# Editing an antibody Fv against a phage tail fibre domain

The target was a phage tail fibre protein N-terminal domain-containing protein, possibly a single domain of it: MANAVTTDIARQKMCKARAGDITLPTIVGMVFGDGGVGNDGTIIAPLSSDTALKNEVFRKDIENYVYPIPTTCRYSTTLLKNEAEGKNINEIGLIDSDGDLIAIKTFGNKYKDSDMEMVFQIDDEF

The starting antibody Fv was: VH: EVQLVESGGGLVKPGGSLRLSCAASGFTIDSRASHWVRQTPEKRLEWVATIFRAQNVKYFPDSVKGRFTISRDNAKNSLYLQMNSLRAEDTAVYYCARVDETIPDLPWALMSVWGQGTTVTVSS VL: DIVMTQTPLSLSVTPGQPASISCKSSQRLQGLRGRNGLNWYLQKPGQSPQLLIYYASKRASGVPDRFSGSGSGTDFTLKISRVEAEDVGVYYCMQAYVAPPTFGGGTKVEIK

Co-folded model of the target and the binder:
Amino acid sequence: MANAVTTDIARQKMCKARAGDITLPTIVGMVFGDGGVGNDGTIIAPLSSDTALKNEVFRKDIENYVYPIPTTCRYSTTLLKNEAEGKNINEIGLIDSDGDLIAIKTFGNKYKDSDMEMVFQIDDEF
Amino acid sequence: EVQLVESGGGLVKPGGSLRLSCAASGFTIDSRASHWVRQTPEKRLEWVATIFRAQNVKYFPDSVKGRFTISRDNAKNSLYLQMNSLRAEDTAVYYCARVDETIPDLPWALMSVWGQGTTVTVSS
Amino acid sequence: DIVMTQTPLSLSVTPGQPASISCKSSQRLQGLRGRNGLNWYLQKPGQSPQLLIYYASKRASGVPDRFSGSGSGTDFTLKISRVEAEDVGVYYCMQAYVAPPTFGGGTKVEIK
């Protein structure tokens, strides 16, 4: 099962943007890590207070997004054959234009083999 | 006014160590990602390290991974590059760099503010 | 790693004439809404690099409008509509789309 959270900083920015004090920064990137699973194989739930992945190993721009429903934006990017090669990916996050971590998702290990491309998606839900 | 000033360069023998410093003024060093970029004698620019705002997030190319360490000291508003096991190919001018506050921080290295550089020469 | 290939290696330009520099990436740098993680730098003689263009086409603060960037995918171009004496130096492209960020080999621009 995947675990997901919207971060406290994301919620604070939405609050300030609604009030008109800031312009809400856009989502620009996806971060990938191998710290989302514990030594015993359990998926570690991210905390809303997290400001970083447990162990980031790769970072890439967002390639596209869609609205599966009006209140959810689904961001995606693809790790190409030569990207993050040899890494176990078990956590991902969204980075905004300020460089802040906005959303985090953890899941079971996905080994990035050199002979495959892998598409990763994470939802920003309101 | 935003400034970055590097120091600590010098002549060092292969296998030696050197610590570079980058003093920041006009902003706090942890407000954006910070980078080290080197320029070889052939004038090629090579990225060598990044430290993102979160303390656990550091990136290095394979050419220096395991030999170089990046850190910052917020109390001194300074960025550091610890270089160990130096090789002749590490000879370069080392710049620290970051994005200024008027440009959004990108998911990767955008560098609009650069220091003047400090020279590292690795030779016998 | 993404290889960034610049052409030409050097360019000799009569003052007031246009100049064009090409940068090609070994893979697509396509980002969200057409944003490309491609930046251009100028290093004037004796100086540190300075940012000219980010996101392939956006001019950095204080950069004259005679500089323009274009392109997408794997092919990018920096144009100088009328070269001036202060434009001499080495121009570098850089991708910041994916780790590790990588630079082109540089293009030296001189006045003839």
């Amino acid at each position: 099962m995947a675990n997901a959270v919207t971060t406290d900083i994301a919620r604070q920015k939405m609050c300030k943007a609604r009030a008109g004090d800031i312009t809400l920064p856009t989502i620009v990137g996806m971060v990938f890590g191998d710290g989302g699973v514990g030594n015993d194989g359990t998926i570690i739930a991210p905390l809303s207070s997290d400001t970083a992945l447990k162990n980031e190993v790769f970072r890439k721009d967002i390639e596209n997004y869609v609205y599966p429903i009006p209140t959810t934006c689904r961001y995606s990017t693809t790790l190409l054959k030569n990207e993050a090669e040899g890494k176990n990916i078990n956590e991902i996050g969204l980075i905004d234009s300020d460089g802040d971590l906005i959303a985090i998702k953890t899941f079971g290990n996905k080994y990035k083999d050199s002979d495959m491309e892998m598409v990763f998606q994470i939802d920003d839900e309101f | 006014e935003v400034q970055l000033v590097e120091s600590g360069g010098g002549l060092v023998k292969p296998g030696g160590s050197l610590r570079l410093s980058c003093a920041a003024s006009g902003f706090t060093i942890d407000s954006r990602a910070s980078h080290w970029v080197r320029q070889t004698p052939e004038k090629r620019l090579e990225w060598v390290a990044t430290i993102f705002r979160a303390q656990n997030v550091k990136y290095f190319p394979d050419s220096v991974k395991g030999r170089f360490t990046i850190s910052r000291d917020n109390a001194k508003n300074s960025l550091y590059l610890q270089m160990n096991s130096l090789r002749a190919e590490d000879t370069a001018v080392y710049y620290c760099a970051r994005v200024d506050e008027t440009i959004p921080d990108l998911p990767w290295a955008l560098m609009s503010v650069w220091g003047q550089g400090t020279t590292v020469t690795v030779s016998s | 790693d993404i290889v960034m290939t610049q052409t030409p290696l050097s360019l000799s330009v009569t003052p007031g004439q246009p100049a064009s520099i090409s940068c090609k990436s070994s893979q697509r740098l396509q980002g969200l809404r057409g944003r490309n993680g491609l930046n251009w730098y100028l290093q004037k003689p004796g100086q540190s690099p300075q940012l000219l263009i980010y996101y392939a086409s956006k001019r950095a603060s204080g950069v004259p409008d005679r500089f323009s960037g274009s392109g997408s995918g794997t092919d990018f171009t920096l144009k100088i509509s009328r070269v001036e004496a202060e434009d001499v130096g080495v121009y570098y492209c850089m991708q910041a789309y994916v780790a590790p960020p990588t630079f082109g080999g540089g293009t030296k621009v001189e006045i003839k």

Structures and outcomes alike were computed, with nothing measured in a laboratory. H: and L: mark the antibody's heavy and light chains, each numbered sequentially; unprefixed residues belong to the target.

The site centred on Glu56 to Tyr65, a largely extended stretch rich in charged side chains. CDR-H2 lay against its beginning, CDR-H3 and CDR-L3 its middle, and CDR-L1 its end. The heavy chain also reached the acidic Ser97–Asp100 loop. Each variant was built from and compared with the best design so far, called the reference.

## H:R32Y/L:Q27Y/L:G31F

The calculation strongly disfavored this variant. Originally, L:Gln27 hydrogen-bonded to Glu83, while H:Arg32 and L:Gly31 only grazed the target. The new aromatic rings may have crowded the interface, but no reliable pose emerged to show it.

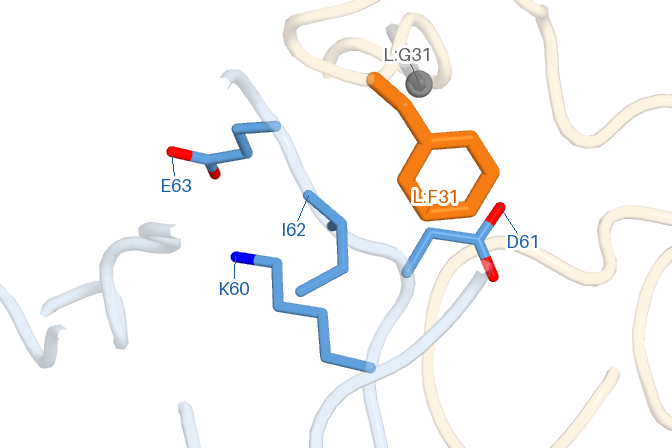
L:G31F overlaid on the earlier pose near Ile62 and Glu63, with the old residue gray, the new orange and target residues blue. Dashes in these pictures mark polar contacts in a single prediction; some don't hold up in repeat predictions, and the text doesn't count them.

## H:R32K/H:N56R/L:Y97F

Predicted binding improved, and this variant became the reference. H:Asn56 had made no lasting contact, whereas the longer H:Arg56 hydrogen-bonded to the backbone of Ala52 and Leu53, a plausible source of the gain. L:Phe97 gave up tyrosine's hydrogen bond to Glu63 but kept its packing and its backbone bond with Asp61. H:Lys32 remained peripheral.

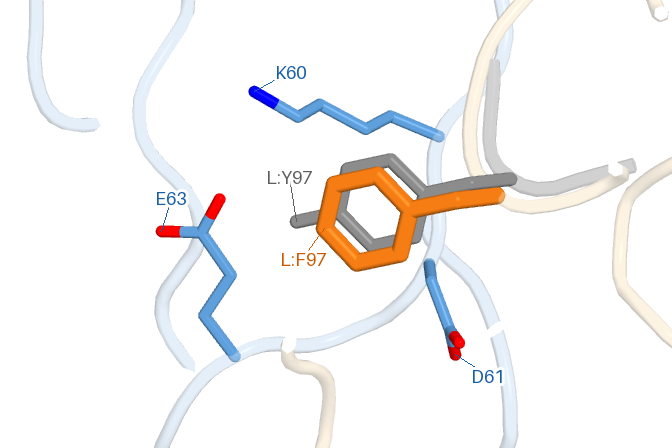
L:Y97F beside Lys60, Asp61 and Glu63.

## H:R53K/L:A99S

This pair was favored by the calculation and carried forward. H:Lys53 preserved arginine's salt bridge with Asp100 and hydrogen bond to the Asp98 backbone, adding packing against Asp100. L:Ser99 touched Phe58 more lightly than alanine had. These small shifts did not clearly explain the gain.

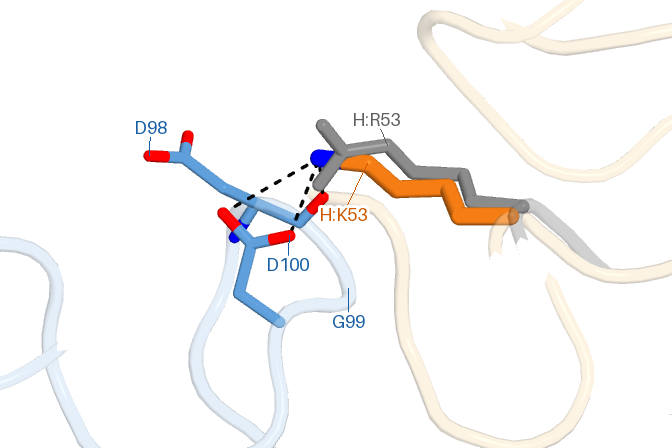
H:R53K beside Asp98, Gly99 and Asp100.

## H:R56Y/H:P104T/H:P107A/L:R33W

This variant was predicted to bind much more weakly. H:Tyr56 lost the bonds to Ala52 and Leu53, H:Ala107 packed less widely than proline, and L:Trp33 left Tyr65. L:Leu32 also lost its backbone bond with Ile62. New packing of H:Thr104 against Ser97 apparently could not compensate.

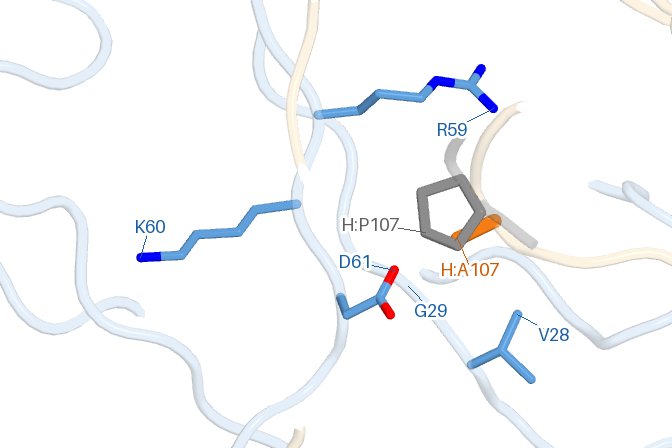
H:P107A among Val28, Gly29 and Arg59 to Asp61.

## H:A54P/L:L32I/L:V98T

Tighter binding was predicted, making this the new reference. H:Pro54 settled against Ala52, perhaps also stiffening its loop, and L:Ile32 added Glu63 to leucine's contacts. L:Thr98, shaped like valine but bearing a hydroxyl, stayed against Lys60 and hydrogen-bonded to Glu83, while L:Ser99 took over the packing against Phe58.

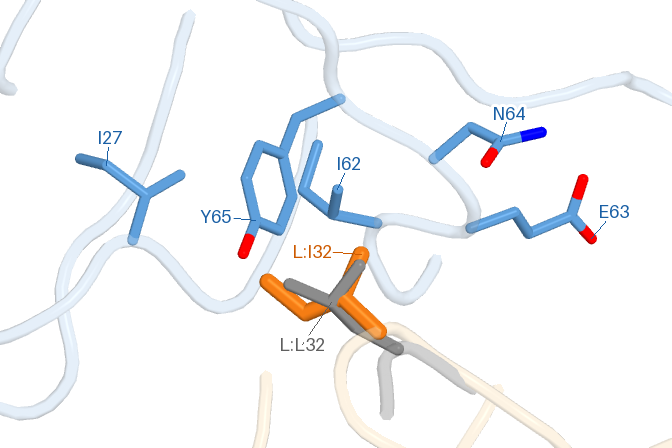
L:L32I beside Ile62 to Tyr65.

## H:Q55E/H:D105N/H:P107S/L:Q30L

The calculation favored these edits, and all were kept. H:Asn105 retained the backbone pairing with Ser97 and added hydrogen bonding and packing there; removing a negative charge near Asp98 may also have helped. Unlike proline, serine can donate hydrogen bonds, and H:Ser107 bonded to both the backbone and side chain of Asp61. H:Glu55 and L:Leu30 made little or no contact.

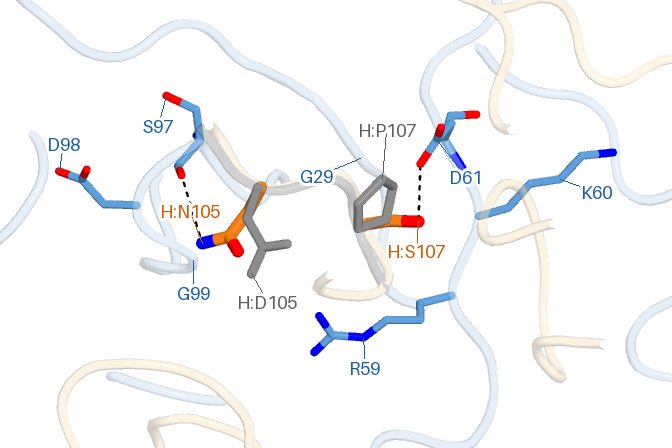
H:D105N/H:P107S with Arg59 to Asp61 and Ser97 to Gly99.

## H:N105H/H:L106K

Predicted binding was reduced. H:His105 lost asparagine's hold on Ser97. H:Lys106 gave up leucine's packing against Asp61 and formed no salt bridge despite its complementary charge. Neighbouring H:Ser107 lost backbone bonds to Arg59 and Asp61, suggesting that the loop had shifted.

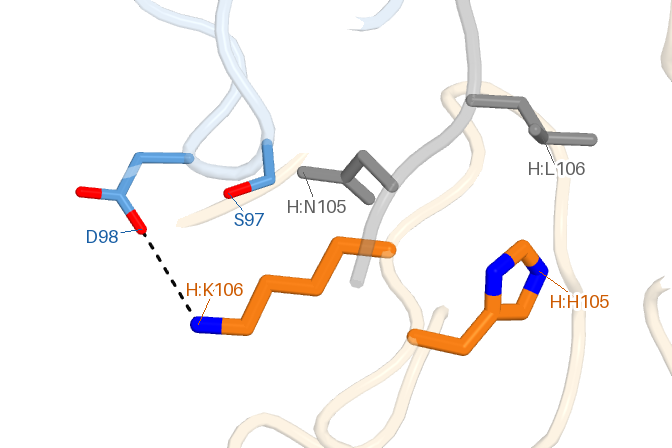
H:N105H/H:L106K near Ser97 and Asp98, with the old binder overlaid on the new pose.

## H:F52M/H:P104R/H:L106H/L:R33P

This combination was disfavored by the calculation. H:Met52 still lay against Arg59, and H:Arg104 and H:His106 gained hydrogen bonds to Ser97. However, H:Asn105 lost part of its grip there, H:Ser107 lost its bond to Arg59, and L:Pro33 left Tyr65. The new bonds seemingly did not repay those losses.

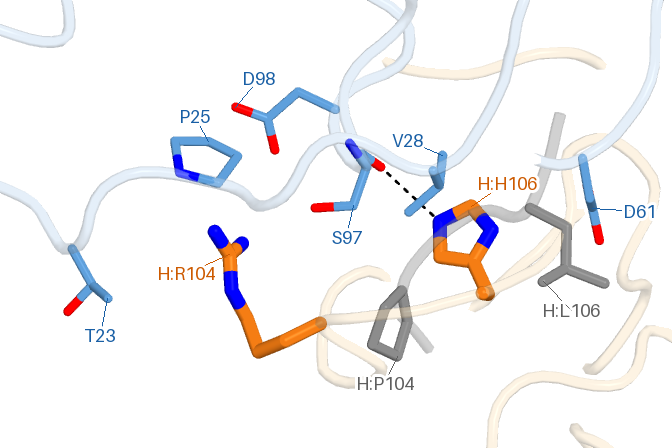
H:P104R/H:L106H near Val28, Asp61 and Ser97.

## L:A96G/L:F97M/L:S99N

Weaker binding was predicted for these CDR-L3 edits. L:Met97 held Asp61 but lacked the ring's packing against Lys60 and Glu63. L:Asn99 lost the hydrogen bonds that serine by then made to the Arg59 backbone. L:Gly96 made no lasting contact and may have loosened the loop.

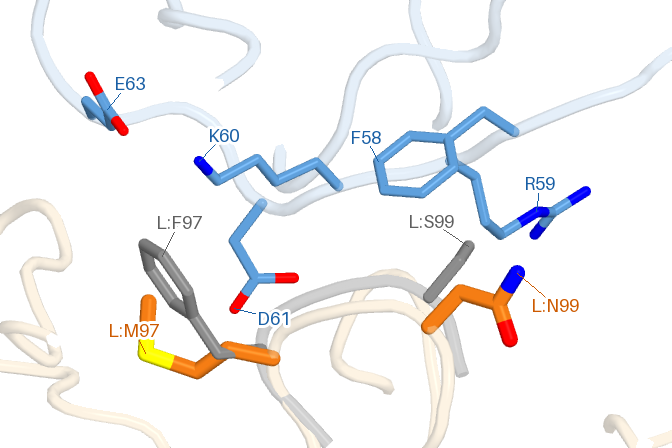
L:F97M/L:S99N along Phe58 to Asp61 and Glu63.

## H:S34T/H:R56N/H:L106A

The calculation disfavored this variant. Returning to H:Asn56 removed the bonds to Ala52 and Leu53, consistent with a need for reach. H:Ala106 no longer rested against Asp61, and H:Asn105 traded some Ser97 contact for Thr26. Neither H:Ser34 nor its replacement engaged the target.

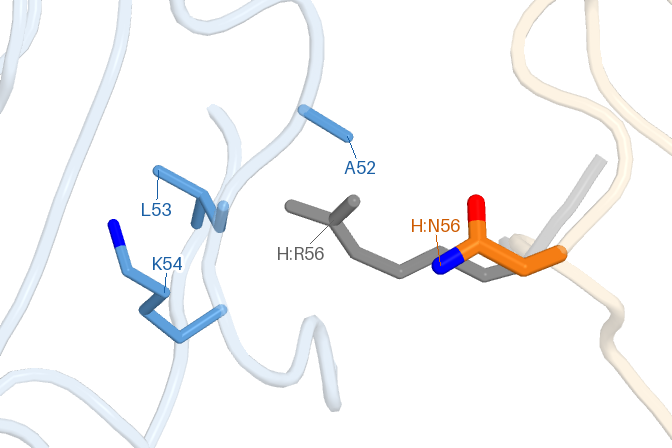
H:R56N beside Ala52, Leu53 and Lys54.

## H:F52Y/H:N105Y/H:S107R/L:R33K

Predicted binding fell sharply. H:Tyr52 and L:Lys33 preserved their predecessors' packing, but H:Tyr105 lost Ser97. H:Arg107 replaced serine's hydrogen-bond network with a salt bridge to Asp61, suggesting that charge pairing could not substitute for a closely fitted CDR-H3.

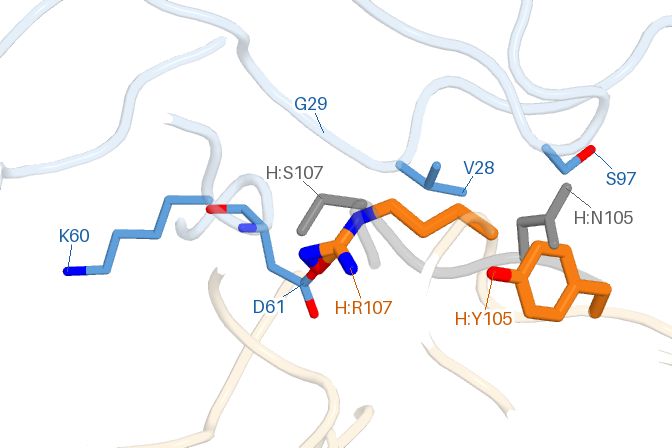
H:N105Y/H:S107R near Asp61 and Ser97, with the old binder overlaid on the new pose.

## H:L106G/L:F97Y

Predicted binding was essentially unchanged, so the reference stayed. H:Gly106 only brushed Val28 and Asp61, while H:Ser107 gained packing against Arg59. L:Tyr97 kept the contacts with Lys60 and Asp61, though not Glu63. Leucine's packing thus appeared dispensable in this setting.

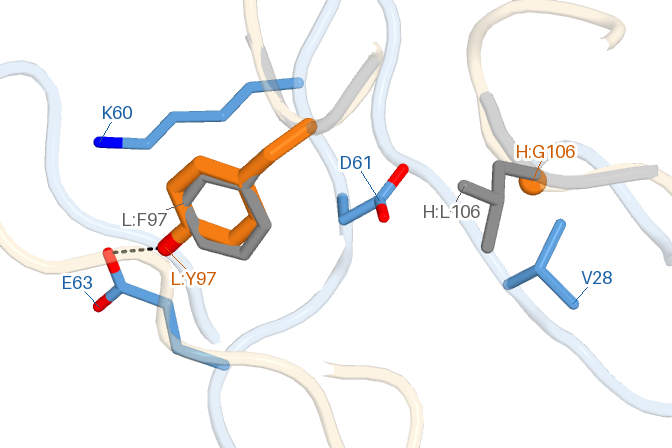
H:L106G/L:F97Y near Val28, Lys60, Asp61 and Glu63.

## H:F52T/H:P54A/H:Y59Q/H:L106I

These edits were heavily disfavored by the calculation. H:Tyr59 had lain along Glu56 to Phe58, hydrogen-bonding to Glu56 and the strand's backbone; glutamine merely grazed Glu56. H:Thr52, H:Ala54 and H:Ile106 also loosened contact with Arg59, Ala52 and Asp61, respectively, so no single edit could be blamed.

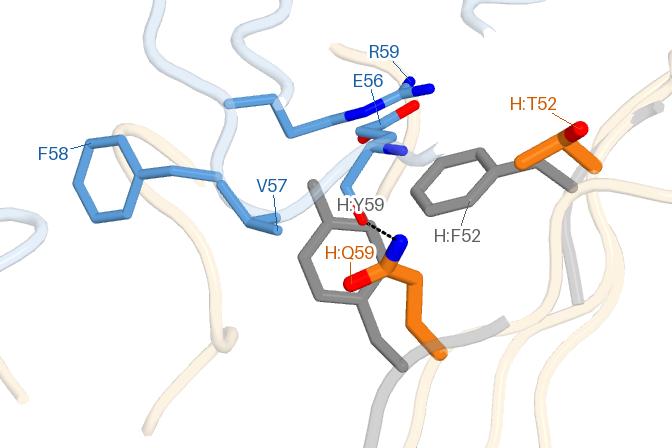
H:F52T/H:Y59Q along Glu56 to Arg59.

## H:R56K/L:I32P/L:F97S

The calculation showed no clear preference, and the reference was retained. H:Lys56 still bonded to Leu53, though not Ala52. L:Pro32, lacking an amide hydrogen, lost the backbone bond with Ile62 but still packed there. L:Ser97 kept only the backbone bond with Asp61. The contacts did not explain why these losses were tolerated.

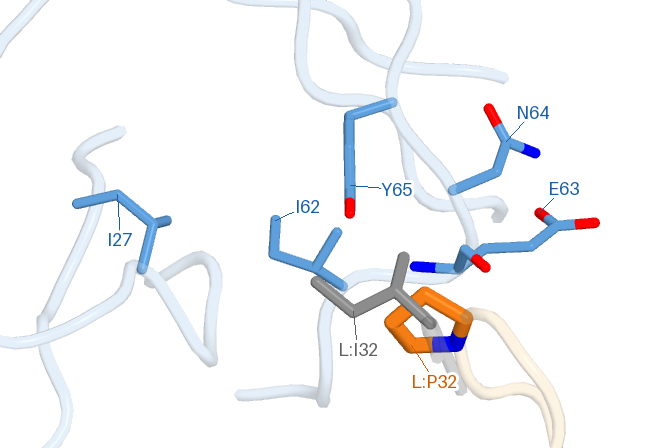
L:I32P beside Ile62 to Tyr65.

## H:S107W/L:R33V/L:S99I

This variant was predicted to bind more weakly. Bulky H:Trp107 reached Val28, Gly29 and Ile95 but abandoned serine's bonds to Asp61. L:Val33 left Tyr65, and L:Ile99 kept the backbone pairing with Arg59 without serine's hydroxyl bond. L:Ile32 also lost its bond with Ile62.

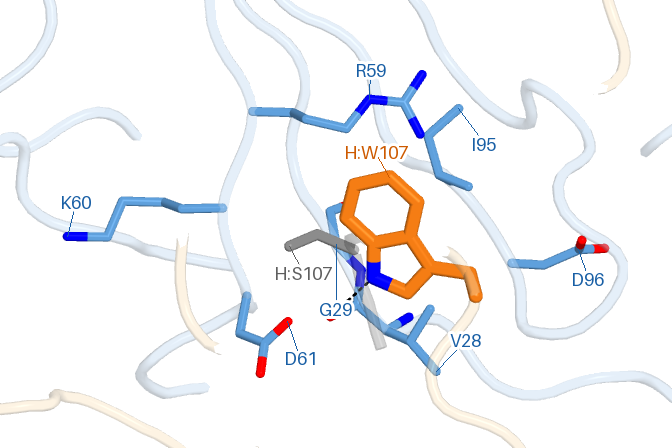
H:S107W near Val28, Arg59, Asp61 and Ile95, with the old binder overlaid on the new pose.

## H:L106A/L:F97Y

Predicted binding was greatly reduced. L:Tyr97 behaved as it had alongside H:Gly106, pointing to alanine as the difference. H:Ala106 lost the Asp61 packing, and hydrogen bonds from H:Asn105 to Ser97 and H:Arg56 to Ala52 were also lost. Since glycine had been tolerated, lost bulk was an insufficient explanation; loop conformation may have mattered.

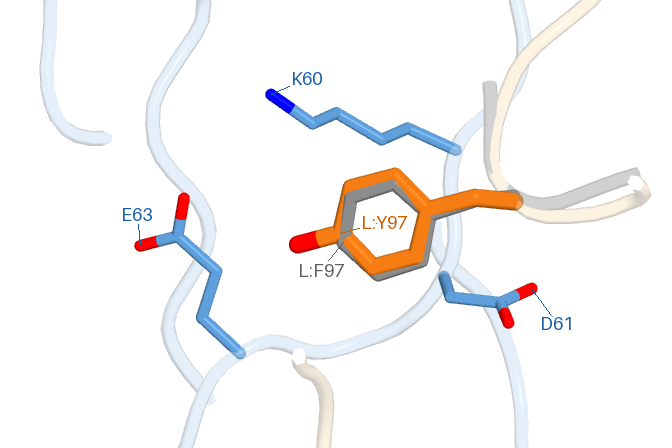
L:F97Y beside Lys60, Asp61 and Glu63.

## H:F52Q/H:V57N/H:Y59R

Much weaker binding was predicted. H:Gln52 and H:Asn57 scarcely reached Arg59 and Glu56, where their hydrophobic predecessors had packed. H:Arg59 formed a salt bridge with Glu56 but lost tyrosine's bonds to the strand and approached the target's Arg59, probably causing repulsion. H:Lys53 also lost its salt bridge with Asp100.

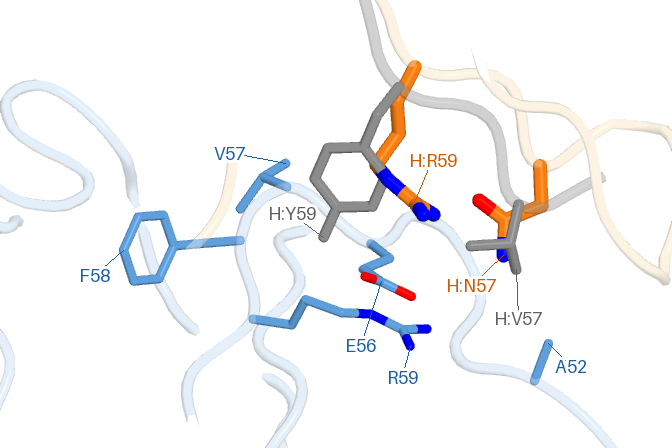
H:V57N/H:Y59R near Ala52 and Glu56 to Arg59.

## The final design and what the predictions favor

The best design was the reference established by H:Q55E/H:D105N/H:P107S/L:Q30L, which also carried H:R32K/H:R53K/H:A54P/H:N56R and L:L32I/L:Y97F/L:V98T/L:A99S. It had a confidently modelled interface and was predicted to bind far more tightly than the start.

Its sequence was: VH: EVQLVESGGGLVKPGGSLRLSCAASGFTIDSKASHWVRQTPEKRLEWVATIFKPERVKYFPDSVKGRFTISRDNAKNSLYLQMNSLRAEDTAVYYCARVDETIPNLSWALMSVWGQGTTVTVSS VL: DIVMTQTPLSLSVTPGQPASISCKSSQRLLGIRGRNGLNWYLQKPGQSPQLLIYYASKRASGVPDRFSGSGSGTDFTLKISRVEAEDVGVYYCMQAFTSPPTFGGGTKVEIK

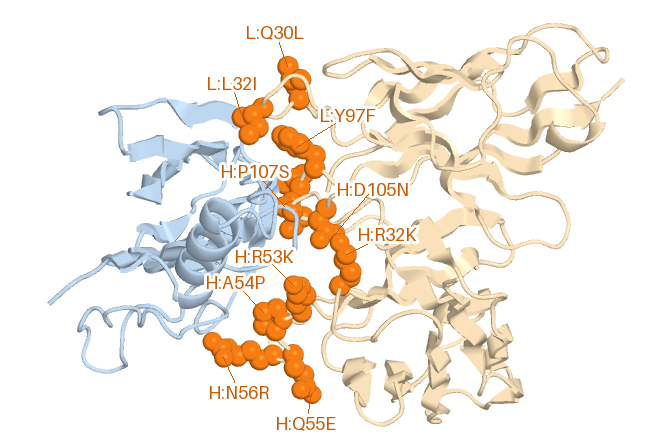
The final complex, with the target pale blue, the binder pale orange and side chains changed from the start as orange spheres.

The predictions favor a binder that hydrogen-bonds to this target's exposed backbone while packing against its side chains, although grouped edits make individual preferences inferences. In CDR-H2, that means aromatic H:Phe52 and H:Tyr59 and hydrophobic H:Val57 along Glu56 to Arg59. It also means long, positive donors: H:Lys53 for Asp100 and H:Arg56 for the Ala52–Leu53 backbone. In CDR-H3, compact polar H:Asn105 and H:Ser107 suit Ser97 and Asp61.

In the light chain, the predictions favor small hydroxyl-bearing L:Thr98 and L:Ser99, facing Glu83 and Arg59, and a long side chain such as L:Arg33 against Tyr65. L:Ile32 and L:Phe97 add packing but appear more replaceable. The changes to avoid are bulky replacements for H:Asn105 or H:Ser107, loss of the CDR-H2 rings, and salt bridges gained at the expense of bonds to the backbone. H:Leu106 is best left alone, since glycine was the only replacement tried that left predicted binding intact.